The target is the 2-oxoglutarate-dependent dioxygenase iboH from Amanita muscaria.

Target sequence: MPPTIRNNFPLFHDFVTASHFITQTILMRLSDAMYLEGSTRFENSHREDKPSTTTLVLLHYPKNFDNAHSGHNKHTDIGSLTLLFTPQWGLQLLSPIQKSKSWLWVQPRPGHAVINVGDSLRFLSGKRLKSCLHRVYPTGEVYQEEDRYSIAYFLRPESAANFEDVDGKVVSAKRWHDEKYVTYTEPHEKQDLSNILTGGMDQILA

Starting minibinder sequence: MKLSDLALEALDILIKMANSKVTTVEYKKDENGDYYFRIIFEDDDGVEEVVIIYPDGDVDFRR

Co-folded model of the target and the binder:
Amino acid sequence: MPPTIRNNFPLFHDFVTASHFITQTILMRLSDAMYLEGSTRFENSHREDKPSTTTLVLLHYPKNFDNAHSGHNKHTDIGSLTLLFTPQWGLQLLSPIQKSKSWLWVQPRPGHAVINVGDSLRFLSGKRLKSCLHRVYPTGEVYQEEDRYSIAYFLRPESAANFEDVDGKVVSAKRWHDEKYVTYTEPHEKQDLSNILTGGMDQILA
Amino acid sequence: MKLSDLALEALDILIKMANSKVTTVEYKKDENGDYYFRIIFEDDDGVEEVVIIYPDGDVDFRR
């Protein structure tokens, strides 16, 4: 296993390089659209040469014949932008229309990425942007009957960047990451008690 | 190479590694800006095991 990954270092580095360019471009256009200047521009908190928790993640969801434990509970992403490649059905988002409570399937499309906003960008924007509440849910009868794979590039701010969190408390991007990361790893029933896992978006969208 | 082509190649690698019970592969920077792999396996009891592979080829288990 390790030798296989080692032989593909250039591939993963090329992936990160391309993903960074794309997400930087999106951040610059969002900054332009919001008339941000100087240090308040989003791209200036996402410089590639600064420490961050930005991560390229390859995820394998093994088939599972116990639907109560399948997939990921509803959540928002920690960081700023996510580029998601998912060749299979399973991703749902909660409708952005405030009066709707329905989960919508996100159709897989060859050659395309799903792009969504996470908590850090929501907070950096002064909560003008909304982070996407989403989950991974079984597509079959009662169970996840196929292995599911996804690839995500999580762009996250420089660790020292500050913003007001869900409760208005000033926190660093690193602290927000570490606090939320812990909640992601907990059992679903404990997660259901957490305002951090959903970034407070389930209260807004409900 | 287009990002979508890179994603297809990365997907092929992940599918092959899933045969060895890999659930997660992360590619990220340390505090010095050097990229490394963090690979997560699940054993039969659901306990996570972690391997870290550094750019120099050095390998560290459980972190």
């Amino acid at each position: 296993m390790p030798p296989t990954i080692r032989n593909n270092f250039p591939l993963f580095h090329d992936f990160v390089t391309a993903s960074h360019f794309i997400t930087q471009t999106i951040l610059m256009r969002l900054s332009d659209a919001m008339y941000l200047e100087g240090s308040t521009r989003f791209e200036n908190s996402h410089r590639e040469d600064k420490p961050s928790t930005t991560t390229l993640v390859l995820l394998h969801y093994p088939k599972n014949f116990d639907n109560a434990h399948s997939g990921h509970n509803k959540h928002t992403d920690i960081g700023s932008l996510t580029l998601l490649f998912t060749p299979q059905w399973g991703l749902q988002l909660l409708s952005p229309i405030q009066k709707s409570k329905s989960w919508l399937w996100v159709q897989p499309r060859p050659g395309h990425a799903v792009i969504n906003v996470g908590d850090s960008l929501r907070f950096l924007s002064g909560k003008r942007l909304k982070s996407c509440l989403h989950r991974v849910y079984p597509t079959g009868e009662v169970y996840q009957e196929e292995d599911r794979y996804s690839i995500a590039y999580f762009l996250r701010p420089e660790s020292a960047a500050n913003f007001e969190d869900v409760d208005g408390k000033v926190v660093s991007a690193k602290r927000w990451h570490d606090e939320k990361y812990v909640t992601y790893t907990e059992p679903h029933e404990k997660q259901d008690l957490s305002n951090i896992l959903t970034g407070g978006m389930d209260q807004i969208l409900a | 190479m287009k990002l979508s082509d890179l994603a297809l190649e990365a997907l092929d690698i992940l599918i092959k590694m899933a045969n060895s019970k890999v659930t997660t592969v992360e590619y990220k920077k340390d505090e010095n800006g050097d990229y490394y792999f963090r690979i997560i396996f699940e054993d039969d009891d659901g306990v996570e095991e972690v391997v870290i592979i550094y750019p120099d080829g050095d390998v560290d288990f459980r972190r």

All structures and effects on binding described here are computed, not measured.

## Mutant 1: M17S

M17S is predicted to destabilize the complex relative to the starting design, which remains the reference. Met17, on the binder's helix, rests against target Ile5. Serine keeps that contact, but a small polar group probably covers a hydrophobic neighbour less well than methionine does. Elsewhere, binder Ile13 gains contacts while binder Val25 loses its packing with target Leu58.

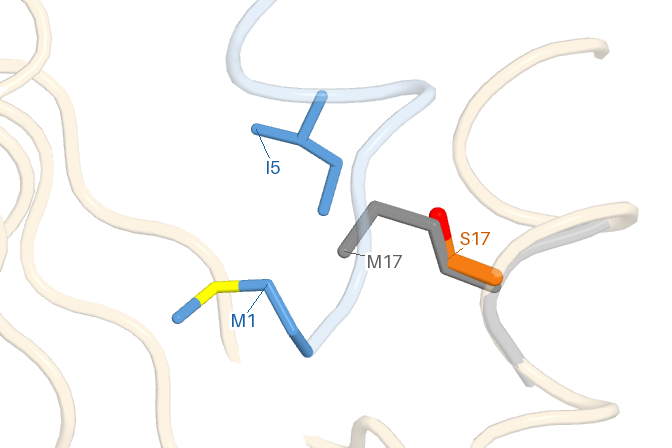
M17S beside target Met1 and Ile5, with the old side chain in gray, the new one in orange and target residues in blue. These views use one predicted model apiece and draw its polar contacts as dashes; the text follows the consensus of the predictions, so the two can differ.

## Mutant 2: Y27R

With Y27R, predicted binding is far weaker, and the edit is dropped. Tyr27, on the binder's first strand, lies among target Phe9, Phe12, His13 and Val16, and its backbone pairs with target Leu56. The mutant cannot be placed reliably, so its contacts are unknown. A likely problem is the cost of burying a charge in this largely hydrophobic patch.

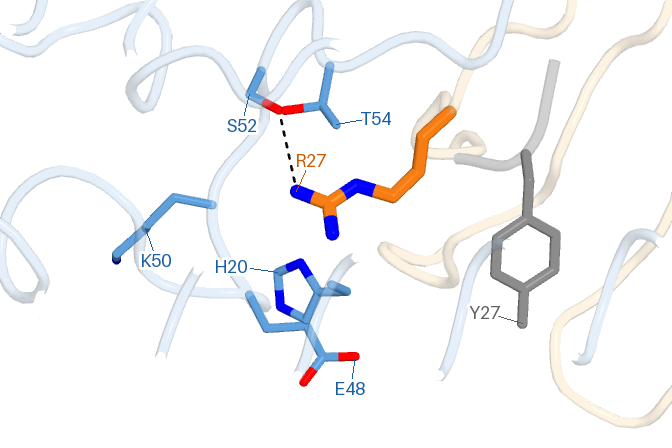
Y27R, with the old binder laid onto the new pose, near target His20, Glu48, Lys50, Ser52 and Thr54.

## Mutant 3: A10W+L14Y+M17Q

The modelled interface deteriorates with A10W+L14Y+M17Q, so the reference stands. All three edits lie on the binder's helix. Where Ala10 only grazes the target, tryptophan reaches target Asn8, Leu11, Phe12, Phe15 and Ile151. Binder Tyr14 adds target His60 to leucine's contacts, and binder Gln17 adds target Thr4. However, binder Ala18 and Val22 lose their hold on His60. Extra bulk may shift the helix, though no single edit can be blamed.

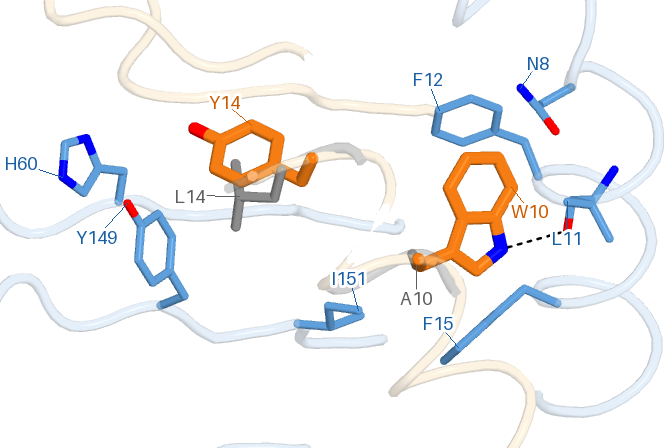
A10W and L14Y among target Asn8, Leu11, Phe12, Phe15, His60, Tyr149 and Ile151.

## Mutant 4: A10W+V22Y+V25F

A10W+V22Y+V25F is predicted to destabilize the complex severely and is discarded. In the reference, binder Ala10 faces the target, the backbone of loop residue Val22 hydrogen-bonds to target His60, and strand residue Val25 pairs with target Leu58. No dependable pose emerges for the mutant. Three added aromatic side chains may overcrowd the interface. A10W appears in both this mutant and the previous one, but neither isolates it.

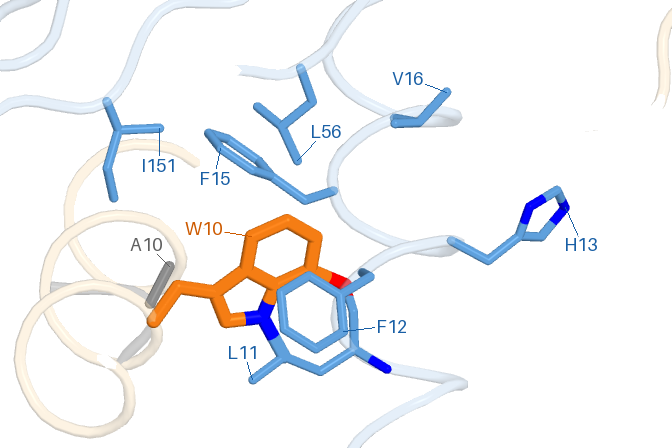
A10W with target Leu11, Phe12, His13, Phe15, Val16, Leu56 and Ile151.

## Mutant 5: I13F+V25I+K28F

Predicted binding is stronger with I13F+V25I+K28F, which becomes the reference. On the binder's helix, Ile13 touches target Asn8, whereas phenylalanine also reaches target Thr4, Ile5 and Phe12. On the first strand, binder Ile25 keeps its pairing with target Leu58 and adds Phe12, while binder Phe28 lies against target Thr55 as lysine does. Fuller hydrophobic coverage could explain the gain, but the credit belongs to the set.

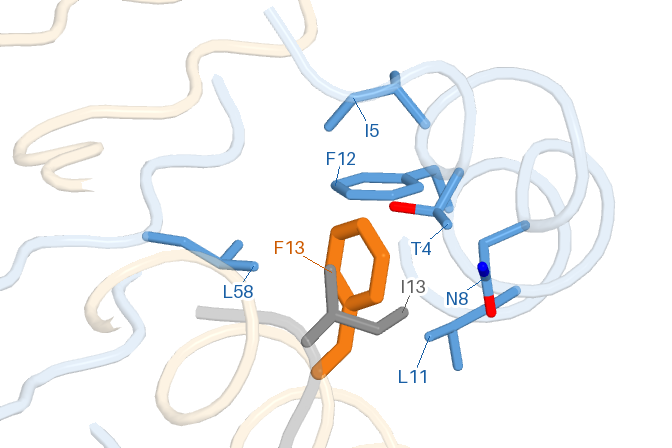
I13F near target Thr4, Ile5, Asn8, Leu11, Phe12 and Leu58.

## Mutant 6: L14V+T24F+V59D

With L14V+T24F+V59D, the modelled interface deteriorates sharply, and the reference is retained. Binder Leu14 normally sits against target Leu58, Leu59 and Tyr149. Binder Thr24 also meets Leu59, and binder Val59, on the fourth strand, only brushes target Arg6. The mutant's placement is too uncertain to interpret. Shortening Leu14 may remove useful packing, although either other edit could contribute.

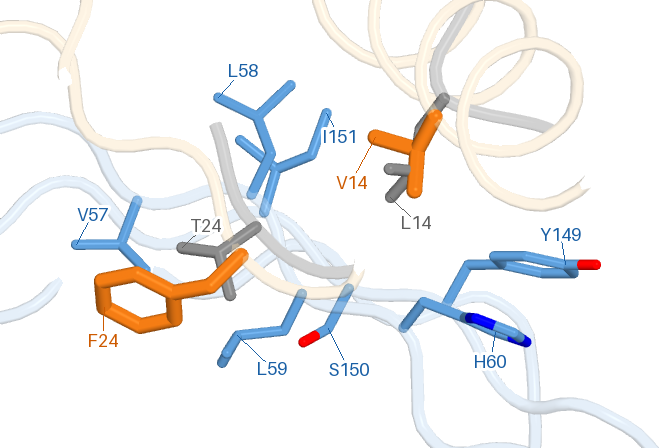
L14V and T24F beside target Val57 to His60 and Tyr149 to Ile151.

## Mutant 7: A18S

A18S leaves predicted binding essentially unchanged and is not carried forward. At this helix position, serine preserves alanine's contact with target His60 and adds a hydrogen bond to target Tyr149. Polar groups give up bonds with water to bond with each other, which may explain why the new interaction brings no net benefit.

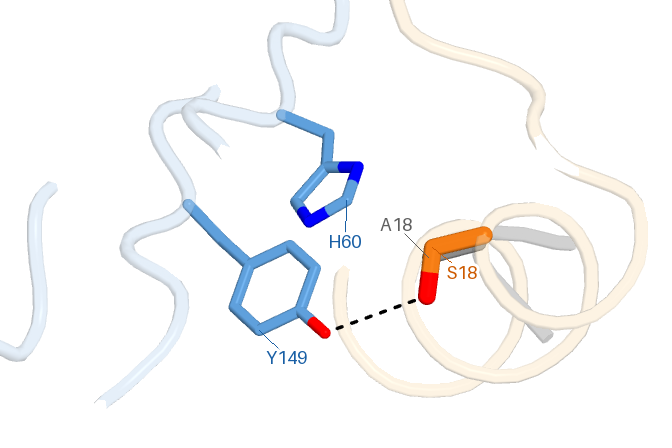
A18S with target His60 and Tyr149.

## Mutant 8: A7V+Y27F+P55S

A7V+Y27F+P55S is predicted to stabilize the complex slightly and becomes the reference. On the binder's helix, Val7 offers more hydrophobic surface to alanine's partners, target Phe15 and Phe85. Binder Phe27 keeps tyrosine's contacts with target Phe12, His13, Val16 and Leu56, and picks up Phe9, which tyrosine misses in the previous reference. In a binder loop, Ser55 also reaches Phe9, where proline makes no lasting contact. Any of these could supply the small gain.

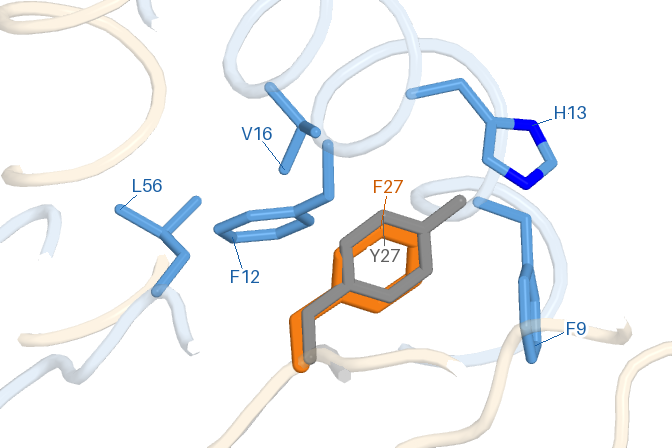
Y27F among target Phe9, Phe12, His13, Val16 and Leu56.

## Mutant 9: F13I

The modelled interface improves slightly with F13I, and this reversion joins the reference. Binder Ile13 keeps target Asn8 and Phe12 but gives up Thr4 and Ile5, while binder Met17 gains target Pro2. The ring introduced in mutant 5 is therefore dispensable in this background. Isoleucine may fit more comfortably despite touching less of the target.

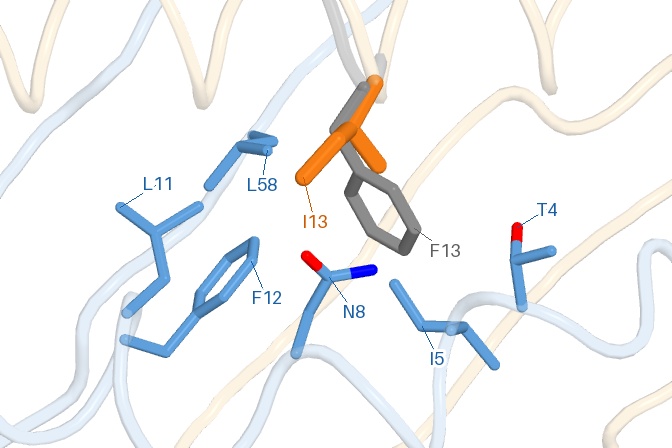
F13I near target Thr4, Ile5, Asn8, Leu11, Phe12 and Leu58.

## Mutant 10: V22A

Predicted binding is about the same with V22A, so the reference keeps valine. In the binder's loop, Val22 touches target Met1 and hydrogen-bonds through its backbone to target His60. Alanine exchanges these for contacts with target Pro62 and Phe65, and binder Leu14 now reaches His60. The loop seems to have alternative positions of similar value.

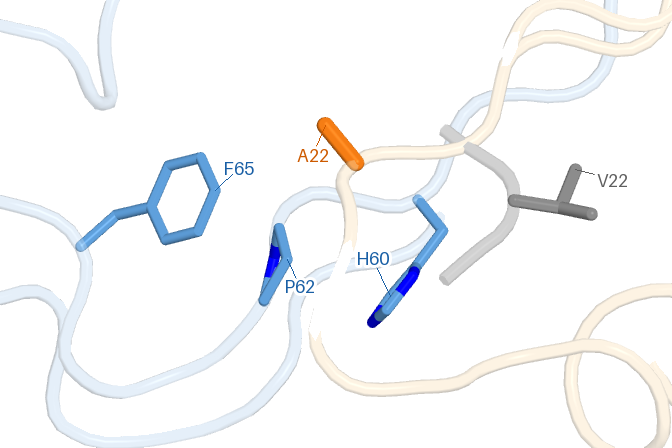
V22A, with the old binder laid onto the new pose, beside target His60, Pro62 and Phe65.

## Mutant 11: I15E+T24E+V50I

I15E+T24E+V50I is predicted to destabilize the complex, leaving the reference as it is. On the binder's helix, Glu15 still meets target Tyr149, but places a charge where isoleucine offers a hydrophobic surface. On the first strand, binder Glu24 adds target Val57 to threonine's contact with Leu59. Binder position 50, on the third strand, has no persistent contact with the target in either form. I15E is a chemically plausible cause, though this mutant cannot separate the edits.

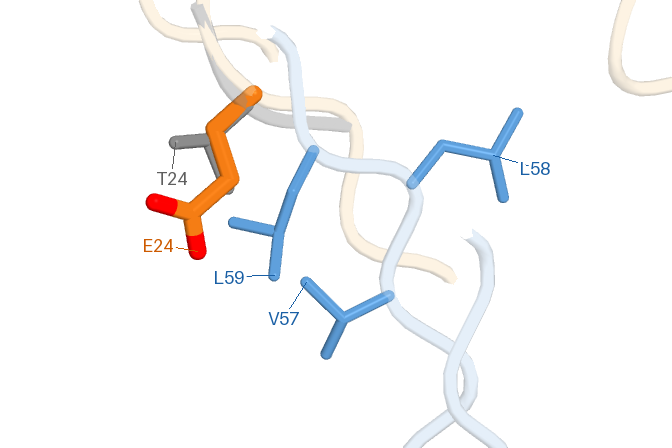
T24E beside target Val57, Leu58 and Leu59.

## Mutant 12: L14V+F41L+S55L

With L14V+F41L+S55L, predicted binding is weaker, and none of the edits is kept. Binder Val14 retains target Leu58 and Tyr149 but loses Leu59. On the binder's second strand, Leu41 loses phenylalanine's contact with target Met1. Binder Leu55 stays against target Phe9 and adds a backbone hydrogen bond to target Arg6. Both mutants containing L14V fare worse, which suggests, without proving, that leucine's reach matters.

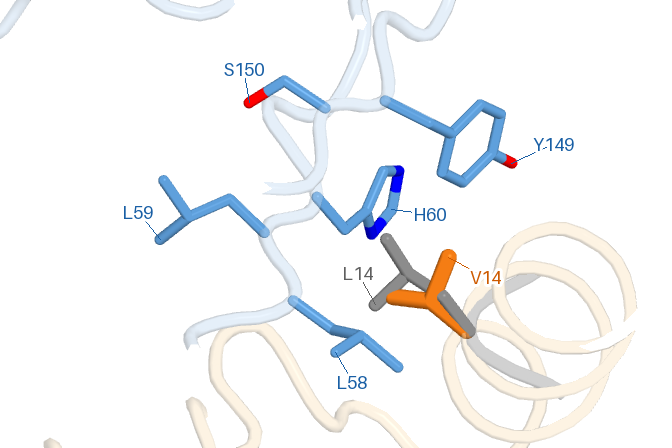
L14V with target Leu58, Leu59, His60, Tyr149 and Ser150.

## Mutant 13: I25V

The modelled interface holds steady with I25V, and isoleucine stays in the reference. Both residues touch target Leu58 and pair with its backbone, and both are beta-branched, a shape well suited to strands. Since reverting either position 13 or 25 costs nothing evident, K28F becomes a candidate for the gain in mutant 5, although the background has since changed.

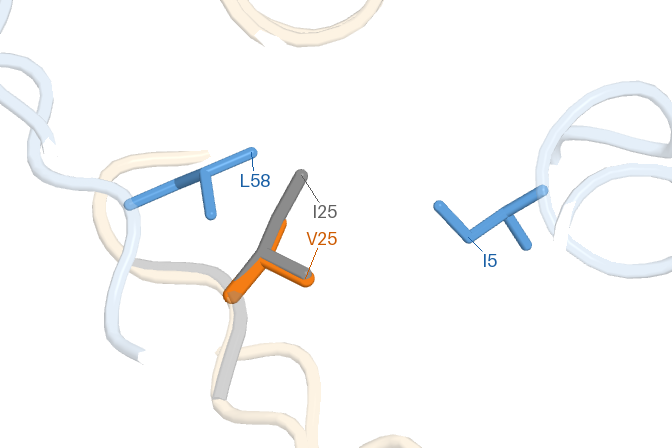
I25V with target Ile5 and Leu58.

## Mutant 14: S20A+T23V+F27Y

Predicted binding is far weaker with S20A+T23V+F27Y, and the mutant is set aside. Binder position 20, on the helix, has little contact with the target before or after. Binder Val23 preserves threonine's backbone pairing with target His60. Binder Tyr27 keeps phenylalanine's partners and adds a backbone hydrogen bond to target Thr55. Some packing disappears elsewhere, including binder Thr24 against target Leu59, but the contacts do not explain so large a loss.

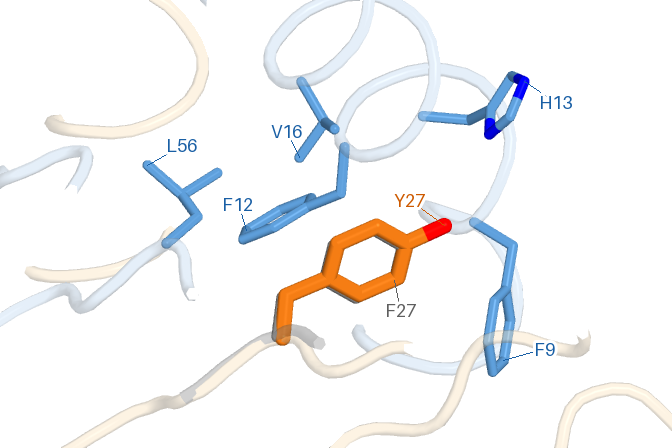
F27Y among target Phe9, Phe12, His13, Val16 and Leu56.

## Mutant 15: T24E

T24E alone is predicted to stabilize the complex slightly and is carried forward. Binder Glu24 spans target Val57 and Leu59, where threonine reaches only Leu59, and binder Glu26 gains a hydrogen bond to target Thr55. Glutamate's longer carbon chain may cover these hydrophobic residues while leaving its charge in water. Mutant 11 comes from the same reference, so its loss points to I15E, V50I or both.

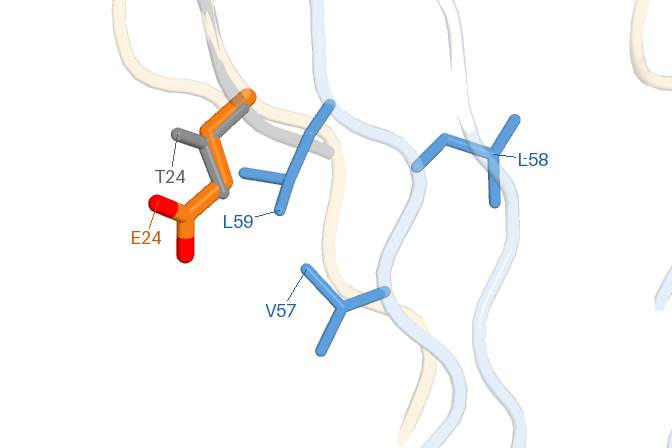
T24E alone, beside target Val57, Leu58 and Leu59.

## What the target wants

Mutant 15 is the best design overall. It carries A7V+T24E+V25I+Y27F+K28F+P55S, its interface is confidently modelled, and its predicted binding is far stronger than that of the starting design.

Final sequence: MKLSDLVLEALDILIKMANSKVTEIEFFKDENGDYYFRIIFEDDDGVEEVVIIYSDGDVDFRR

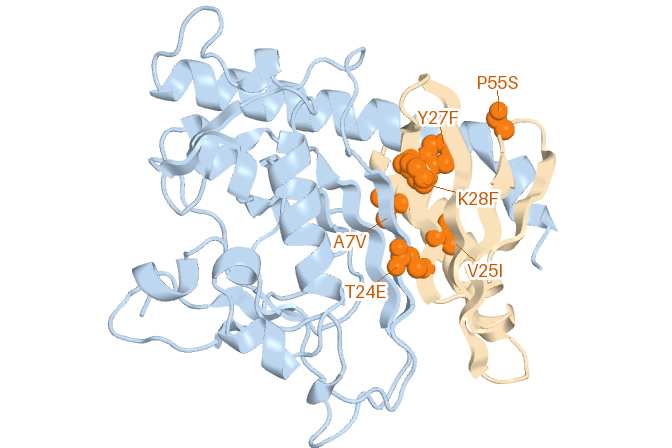
The whole final complex, with the target in pale blue, the binder in pale orange and side chains that differ from the start as orange spheres.

The predictions favor a binder that combines strand pairing with a hydrophobic helix face. The backbones of binder residues 23, 25 and 27 pair with target His60, Leu58 and Leu56. Along that binder strand, position 24 slightly prefers glutamate to threonine, position 25 accepts valine or isoleucine, and phenylalanine at 28 may help. Position 27 suits an aromatic ring, phenylalanine in the best design, against target Phe9, Phe12, His13 and Val16. Binder Tyr35 and Phe37 help cover the same patch.

On the binder's helix, the predictions favor moderately sized hydrophobic side chains. Leu3, Leu6 and Val7 surround target Phe15, Ile13 meets target Phe12, Leu14 and Ile15 meet target Tyr149, and Met17 covers target Ile5.

The clearest things to avoid in the binder are arginine at 27 and serine at 17. Combined edits also caution against tryptophan at 10, replacing Leu14, a charge at 15 and the set S20A+T23V+F27Y. Extra bulk or an added hydrogen bond does not reliably strengthen predicted binding.